# A minibinder against a phasin domain

The target was a phasin domain-containing protein from Erythrobacter.

Target sequence: MTVIQQRPGSLSPRPDRAPQSSLGQRWSALHGKVAQIAQMADLSPEPLDQINTRFNNALSRTGALFGNHAHPAVERGVEDMEILVDMGLTALNEVESRGQDPGAPAFALWREVFHAREAILSVMEPTVA

Starting minibinder, 81 residues: MSEELKELFEKIRKRFKHYKYFDRIIAVVEKSGGKATDEVLKELDEILYSDDDDDDDFNSENAKRILRGLLIILRLQLKKD

In silico complex, binder last:
Amino acid sequence: MTVIQQRPGSLSPRPDRAPQSSLGQRWSALHGKVAQIAQMADLSPEPLDQINTRFNNALSRTGALFGNHAHPAVERGVEDMEILVDMGLTALNEVESRGQDPGAPAFALWREVFHAREAILSVMEPTVA
Amino acid sequence: MSEELKELFEKIRKRFKHYKYFDRIIAVVEKSGGKATDEVLKELDEILYSDDDDDDDFNSENAKRILRGLLIILRLQLKKD
């Protein structure tokens, strides 16, 4: 048999409400995948705690300023990145499984994701006069 | 193209349809029947590095730049030998 069952790792014990994940949780999960891309590119480990804390602080400040929990353009940007990073990581894993070196294309992808991340944070973090 | 990529591609087609440059990307992919040949990748490169069809939307620019990174990965996947 097959097994299908039993997930021995138990790393995700009971996933049930993806539509109810907070935007901060989505950002954190997204950046776990971005960290895999950075690792394939041989970059230093990303400071995930800082990246996530910065986003969550900005999310709280934006909610207080606009009367909602998230600016709609920020939520759209996170969703776009979720889809595109999933596609990129899947493609990079295929490159690696064929015995090819994913380093250069992983860096090229990571660089554009980094810029997208900073653009989203810039919209959430008001610039000072 | 794997089943995961097919599902992600359908999400991209539905989600990003409102960005002007995606209409051109979809046209290229449909004309090719979904095959990633050198000619398809060259046409996609011309779309993604063009200044045409700009939207005044930072999300549109971000998606366009990330798609440039994905194109580099796809070119490597075509090198089977």
């Amino acid at each position: 048999m097959t097994v299908i069952q039993q997930r021995p790792g138990s790393l995700s014990p009971r996933p049930d409400r993806a539509p109810q994940s907070s935007l901060g949780q989505r950002w954190s999960a997204l950046h776990g995948k971005v960290a895999q891309i950075a690792q394939m590119a041989d970059l230093s480990p990303e400071p995930l705690d800082q990246i996530n804390t910065r986003f969550n602080n900005a999310l709280s400040r934006t909610g207080a300023l606009f009367g909602n929990h998230a600016h709609p353009a920020v939520e759209r940007g996170v969703e776009d990145m979720e889809i595109l990073v999933d596609m990129g990581l899947t493609a990079l894993n295929e490159v690696e499984s064929r015995g090819q070196d994913p380093g250069a294309p992983a860096f090229a992808l990571w660089r554009e994701v980094f810029h997208a991340r900073e653009a989203i944070l810039s919209v959430m973090e008001p610039t000072v006069a | 193209m794997s089943e995961e990529l097919k599902e992600l591609f359908e999400k991209i087609r539905k989600r990003f349809k409102h960005y002007k440059y995606f209409d051109r990307i979809i046209a290229v992919v449909e004309k090719s029947g979904g095959k990633a040949t050198d000619e398809v990748l060259k046409e996609l490169d011309e779309i993604l590095y063009s200044d045409d069809d700009d939207d005044d939307d930072f999300n549109s620019e971000n998606a366009k730049r990330i798609l440039r990174g994905l194109l580099i990965i796809l070119r490597l996947q075509l090198k089977k030998d």

All structures and binding outcomes described here were predicted by computer rather than measured.

## A loop and the first helix

In trial 1, binding computed for D57S was essentially unaltered. The binder's Asp57, in a loop, had only grazed the target's Arg76, and serine kept no steady contact, which suggested that the negative charge contributed little. The starting design remained the incumbent, the best design so far.

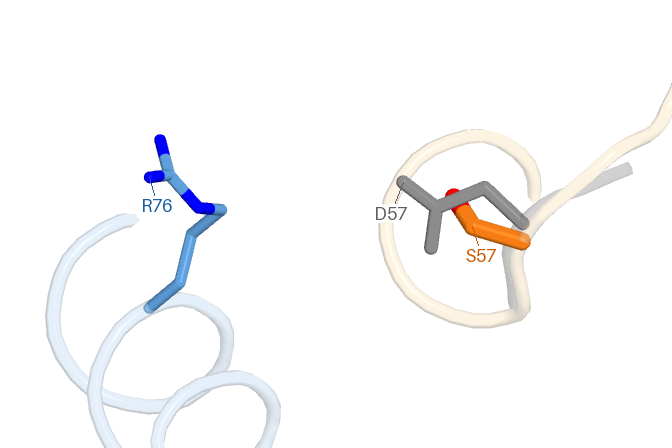
D57S beside the target's Arg76, with the old side chain in gray, the new one in orange and the target in blue. In every panel, a dashed line is a polar contact in that particular model; only those that persist from model to model count as bonds in the text.

The L8F variant of trial 2 showed better predicted binding and became the incumbent. In helix 1, Leu8 had rested against the target's Asp86 and Met87, whereas phenylalanine lay against Met87 alone. Aromatic rings pair well with methionine, which may explain the gain. Contacts also changed elsewhere, including a new hydrogen bond from the binder's Arg15 to the backbone of the target's Arg76.

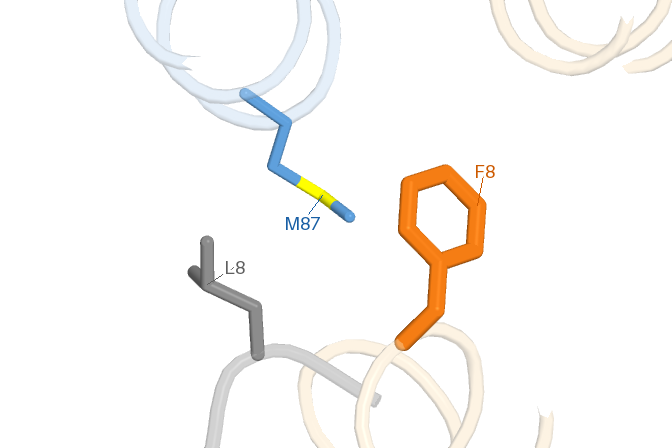
L8F beside the target's Met87, with the old binder laid onto the new pose.

## Helix 4 and its surroundings

With D51P and I66L together in trial 3, predicted affinity held, and the incumbent stayed. Loop position 51 had no steady target contact as either residue. In helix 4, Leu66 kept isoleucine's target partners, Leu84, Glu112, Val113 and Ala116, and added Met81. This largely nonpolar patch appeared to accept either branching pattern in a side chain of the same size.

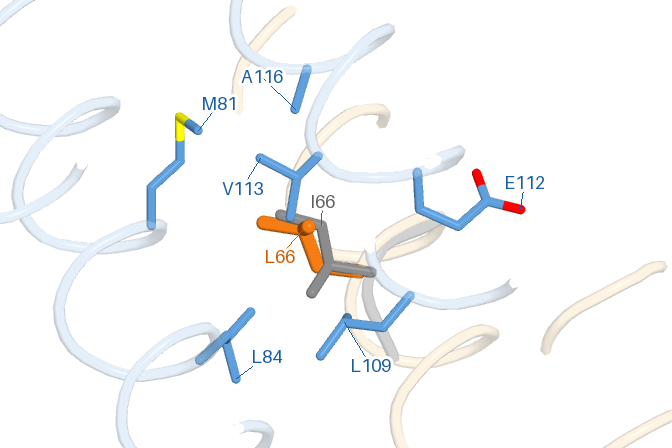
I66L among the target's Met81, Leu84, Leu109, Glu112, Val113 and Ala116.

Per the model, F58P with N62L in trial 4 probably impaired recognition severely, and the pair was dropped. The binder's Phe58 had covered the target's Ala73 and Val123, and proline engaged neither. Leu62 gave up asparagine's hydrogen bond to the backbone of the target's Ala116, but lay against that residue and Ile120. Losing the aromatic ring was a plausible cause, although the trial did not separate the changes.

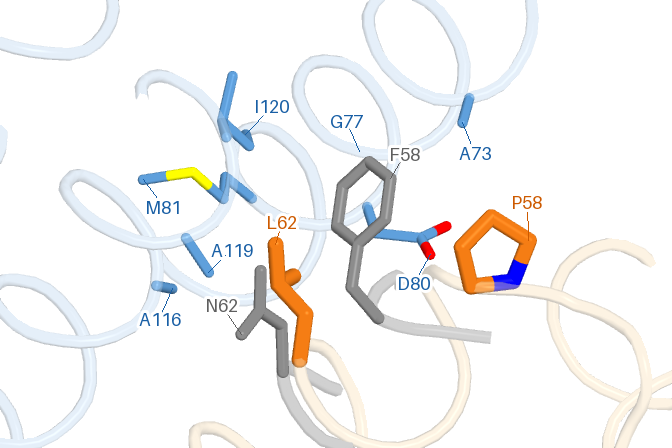
F58P and N62L, with target residues including Ala73, Ala116, Ala119 and Ile120.

For K11R and K80S in trial 5, computed binding was about the same, and neither was kept. Neither lysine had held a steady contact. Arg11 in helix 1 brushed the target's Asp86 and Met87, while Ser80, near the binder's C-terminus, hydrogen-bonded to the target's Arg98. Polar contacts at an interface's edge compete with water, which may be why these brought no net gain.

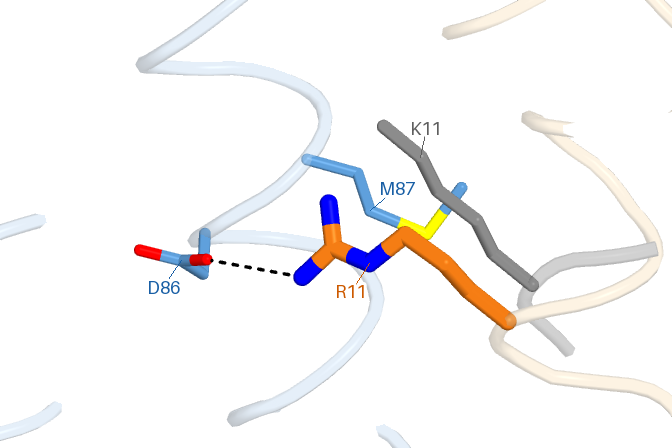
K11R near the target's Asp86 and Met87.

The A63P variant of trial 6 showed far poorer predicted binding and was discarded. The binder's Ala63 had only skimmed the target's Asp80 and Leu84, and proline made no lasting contact. Proline lacks the backbone hydrogen that a helix uses for bonding, so it probably distorted helix 4. Consistent with that, the binder shifted, and its Ile12, Phe16 and Asn59 lost contacts with the target's Met87, Leu84 and Ala73, respectively.

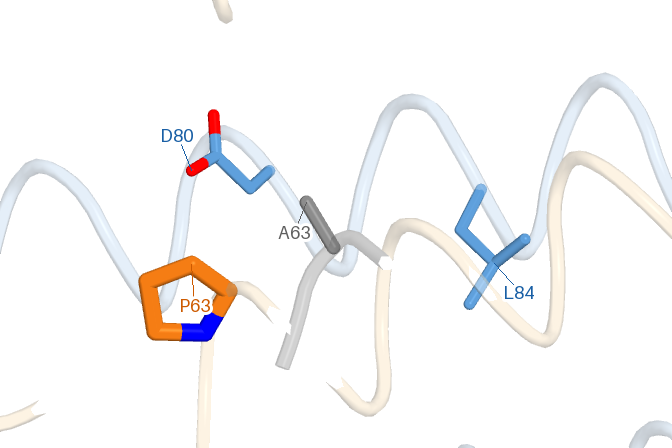
A63P near the target's Asp80 and Leu84.

## Position 59 and the target's Ala73 and Arg76

As a result of N59D in trial 7, predicted affinity decreased sharply, so asparagine stayed. Asn59, early in helix 4, had hydrogen-bonded to the backbone of the target's Ala73 and leaned on Arg76. Aspartate formed a salt bridge with that arginine but lost the backbone bond, and the binder's Tyr19 and Asn62 lost hydrogen bonds too. An amide can donate a hydrogen bond where a carboxylate cannot, and the new charge pair apparently did not make up for the disruption.

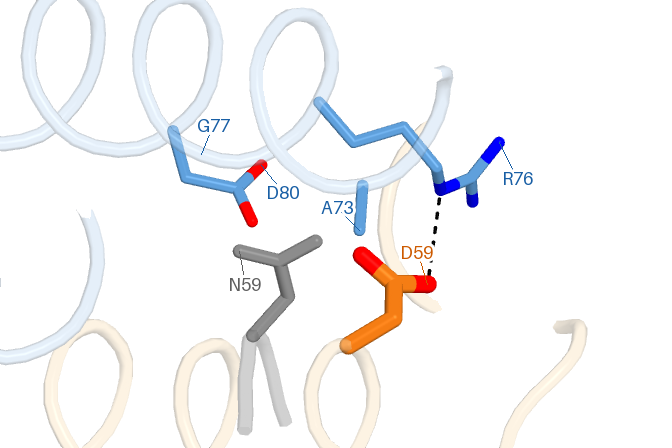
N59D among the target's Ala73, Arg76, Gly77 and Asp80.

Trial 8 combined F8Q and N59A, which in the model probably impaired recognition and were not retained. Ala59 still touched the target's Arg76 but had no side-chain donor for Ala73. Gln8 stayed against the target's Met87 and added hydrogen bonds to Thr90 and the backbone of Asp86. These new bonds seemed insufficient to offset losing the ring at position 8, the amide at position 59, or both.

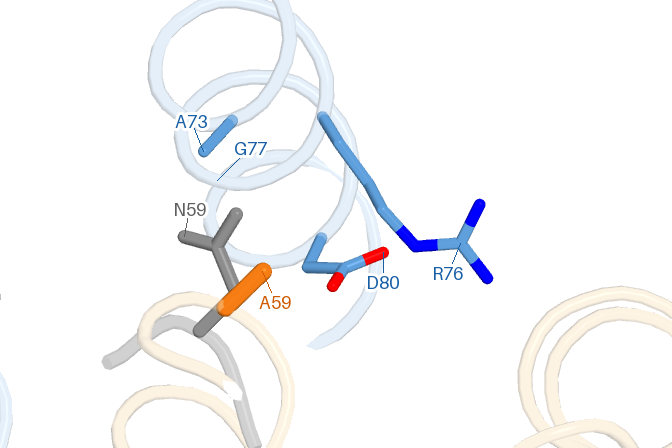
N59A among the target's Ala73, Arg76, Gly77 and Asp80.

## The nonpolar surface around the target's Leu84 and Leu109

Binding computed for F16R with I73L in trial 9 was much weaker, and the incumbent stood. The binder's loop residue Phe16 had lain across the target's Asp80 and Leu84, but arginine found no steady partner, despite that available acid. In helix 4, Leu73 preserved contacts with the target's Ala91, Leu92 and Pro105 but lost Leu109. Each change removed nonpolar packing, so either could have contributed.

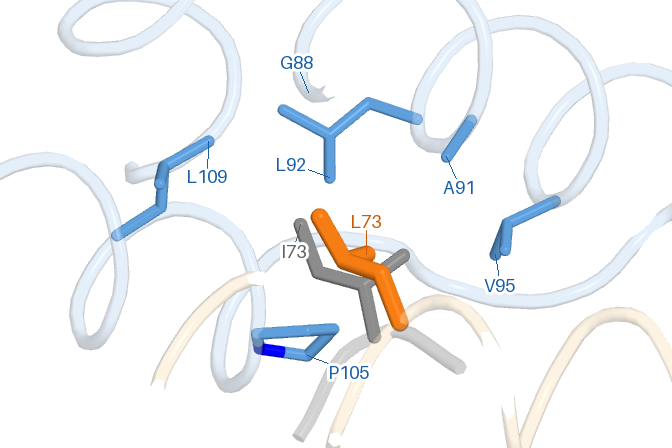
I73L with target residues including Ala91, Leu92, Pro105 and Leu109.

The F8D and L70I variant of trial 10 showed poorer predicted binding and was set aside. Asp8 lost the contact with the target's Met87, a poor partner for a short, charged side chain. In helix 4, Ile70 kept the target's Leu84 but exchanged Leu109 for Met87 and Gly88. The cost could have come from the missing ring or from this repacking.

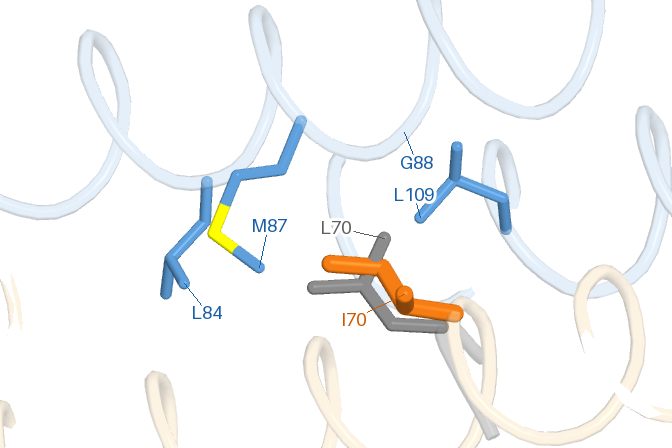
L70I among the target's Leu84, Met87, Gly88 and Leu109.

## Polar side chains along helix 4

Following Y19Q and N59E in trial 11, predicted affinity decreased, and neither was carried forward. The binder's loop residue Tyr19 had hydrogen-bonded to the target's Asp80, whereas the shorter glutamine made no steady contact. Glu59 touched the target's Ala73 without bonding to its backbone, and the binder moved. Every replacement of Asn59 had now accompanied a loss, suggesting a preference for the neutral amide, though only N59D was tested alone.

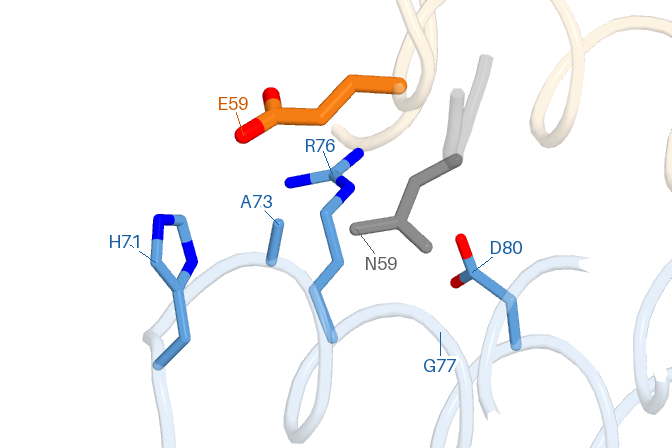
N59E among the target's His71, Ala73, Arg76, Gly77 and Asp80.

According to the model, L5I with N62H in trial 12 probably impaired recognition greatly, and the incumbent remained. Position 5 in helix 1 had no stable contact before or after. His62 traded asparagine's bond to the backbone of the target's Ala116 for one to that of Gly77, and lay against both residues and Ile120. The binder shifted, and its Ile12, Phe16 and Arg65 lost packing, perhaps to accommodate the rigid, polar ring.

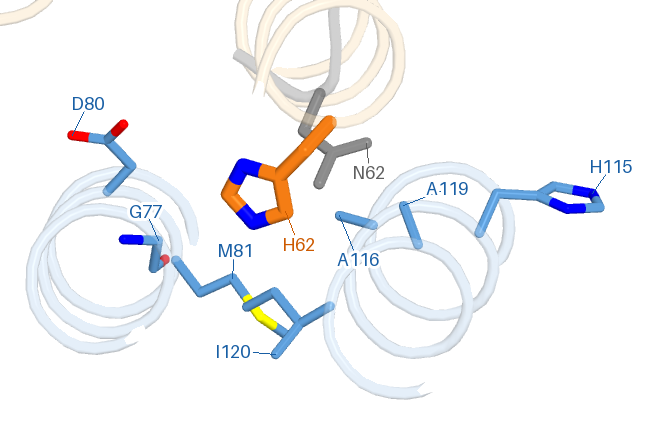
N62H with target residues including Gly77, Ala116 and Ile120.

For V29S and R65H in trial 13, computed binding was tighter, and this variant became the incumbent. Position 29 in helix 2 had no steady contact in either form. Arg65 had simply rested against the target's Glu112, whereas histidine hydrogen-bonded to it and fitted against His115 and Ala116. A compact ring able to both bond and pack may have suited this site, although an indirect effect of Ser29 could not be excluded.

The binder also settled into a different position. Its Lys11, Glu61 and Ile66 gained the target's Ile83, Ala119 and Asp80, respectively, while its Phe8 and Ile12 left the target's Met87.

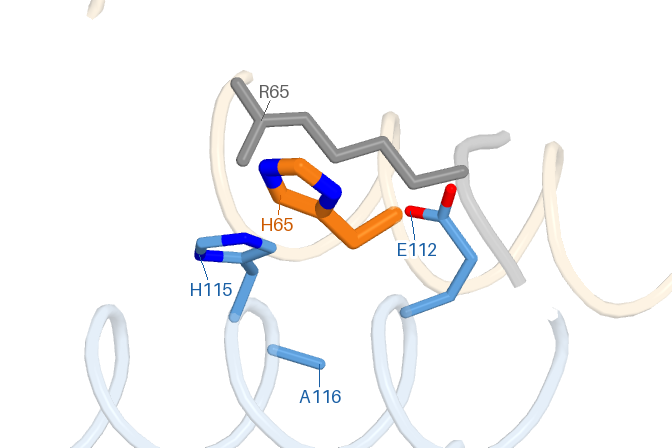
R65H beside the target's Glu112, His115 and Ala116.

## Helix 3 and the C-terminal part of helix 4

The Y49F and K79R variant of trial 14 showed far poorer predicted binding and was rejected. Tyr49 in helix 3 had made only glancing contact with the target's Glu112, which disappeared with its hydroxyl group. Loop position 79 had no steady partner as lysine or arginine. The binder's Lys11 and Lys80 lost some packing, but the contacts did not explain so large a decline.

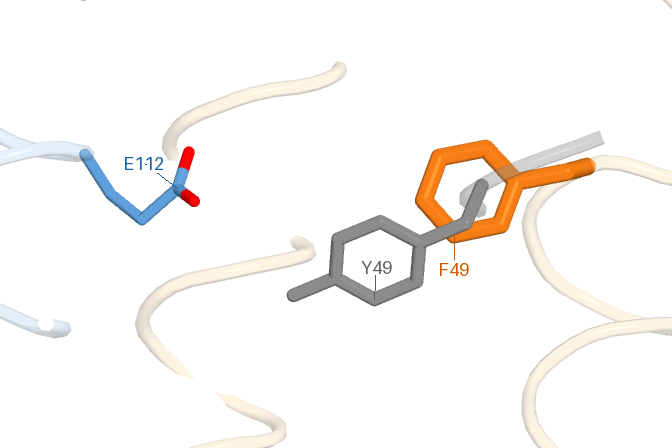
Y49F near the target's Glu112.

As a result of I73F and L76F in trial 15, predicted affinity fell steeply, and both were discarded. Phe73 kept the target's Met87 but exchanged Gly88 for Ala91, while Phe76 kept the target's Pro105 but exchanged Ala91 for Val95. Two rings about one helical turn apart may have been too bulky for a surface where aliphatic side chains had sat close to glycine and alanine.

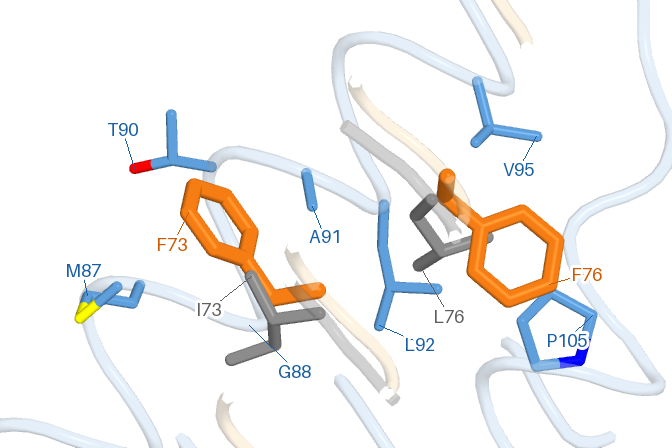
I73F and L76F with target residues including Met87, Gly88, Ala91, Val95 and Pro105.

## The patch from the target's Ala116 to Val123

Per the model, F58I with I66V in trial 16 probably weakened recognition by a large margin, leaving the incumbent in place. The binder's Phe58 had spanned the target's Ala73, Ala119, Ile120 and Val123, of which isoleucine reached only Val123. Val66 retained the target's Asp80 and Met81 but lost Leu84 and Ala116. Both side chains had become smaller, and reduced nonpolar coverage was a likely cause.

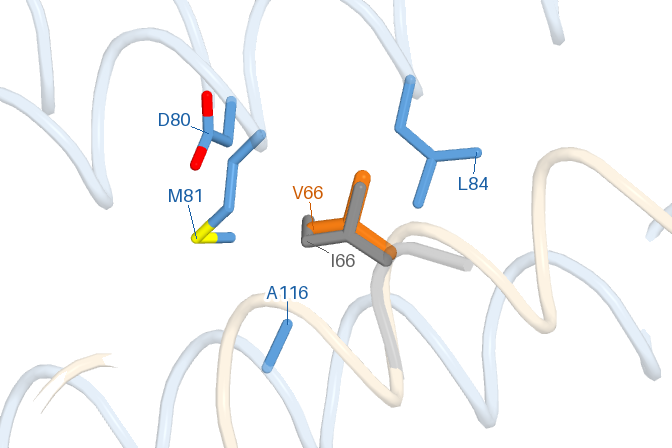
I66V among the target's Asp80, Met81, Leu84 and Ala116.

Binding computed for E61L with N62L in trial 17 was tighter, and both changes were kept. Leu61 lay against the target's Ala119, as glutamate had, but without a charge. Leu62 replaced the hydrogen bond to the backbone of the target's Ala116 with packing against Ala116 and Ile120. The leucines plausibly matched this nonpolar patch better, even though the binder's Ile66 lost the target's Leu84 and Ala116.

This result pointed to F58P as the likelier liability in trial 4, and to F58I in trial 16, where position 66 had lost the same contacts. Neither comparison isolated a single change.

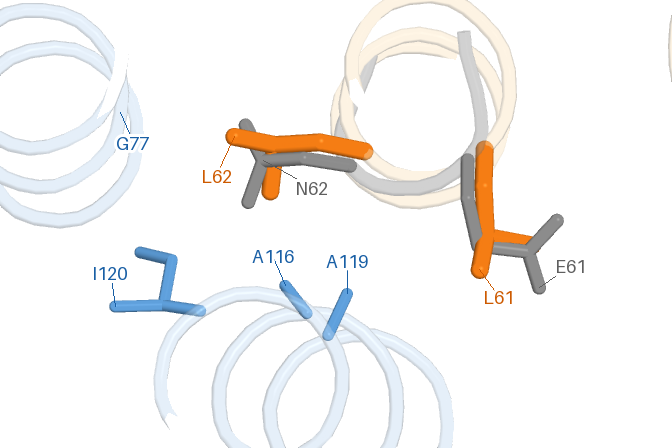
E61L and N62L beside the target's Gly77, Ala116, Ala119 and Ile120.

## The interface as a whole

The design from trial 17 was the best overall. It carried L8F, V29S, E61L, N62L and R65H, its interface was modelled with confidence, and its predicted binding was far better than that of the start.

Final sequence: MSEELKEFFEKIRKRFKHYKYFDRIIAVSEKSGGKATDEVLKELDEILYSDDDDDDDFNSLLAKHILRGLLIILRLQLKKD

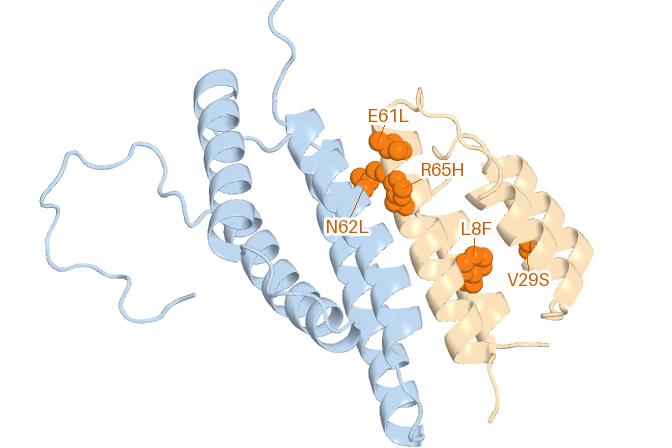
The final complex, with the target in pale blue, the binder in pale orange and side chains that differ from the start as orange spheres.

The predictions favored a binder that presented a long, mostly nonpolar face on helix 4. At one end, aromatic Phe58 and leucines at positions 61 and 62 covered the target's Ala73, Ala116, Ala119, Ile120 and Val123. Position 66 accepted isoleucine or, in the earlier pose, leucine. Farther along, the binder's aliphatic Leu70, Ile72, Ile73 and Leu76 met the target's Leu84, Met87, Gly88, Ala91, Pro105 and Ala108.

The favored polar residues on that helix were asparagine at position 59, which ended up hydrogen-bonded to the target's Arg76, and histidine at position 65, bonded to the target's Glu112. Alongside, the binder's Arg15 formed salt bridges with the target's Glu79 and Asp80, supported by packing from its own Lys11 and Phe16. Phenylalanine was preferred at position 8, although it had no steady contact in the final complex.

The predictions disfavored proline within helix 4 and a negative charge at position 59. With less certainty, because the changes came in pairs, they argued against removing the binder's rings at positions 16 and 58, placing histidine at 62, enlarging both 73 and 76, or combining Y49F with K79R. A new hydrogen bond or salt bridge did not by itself signal tighter predicted binding, especially when existing contacts were lost along the way.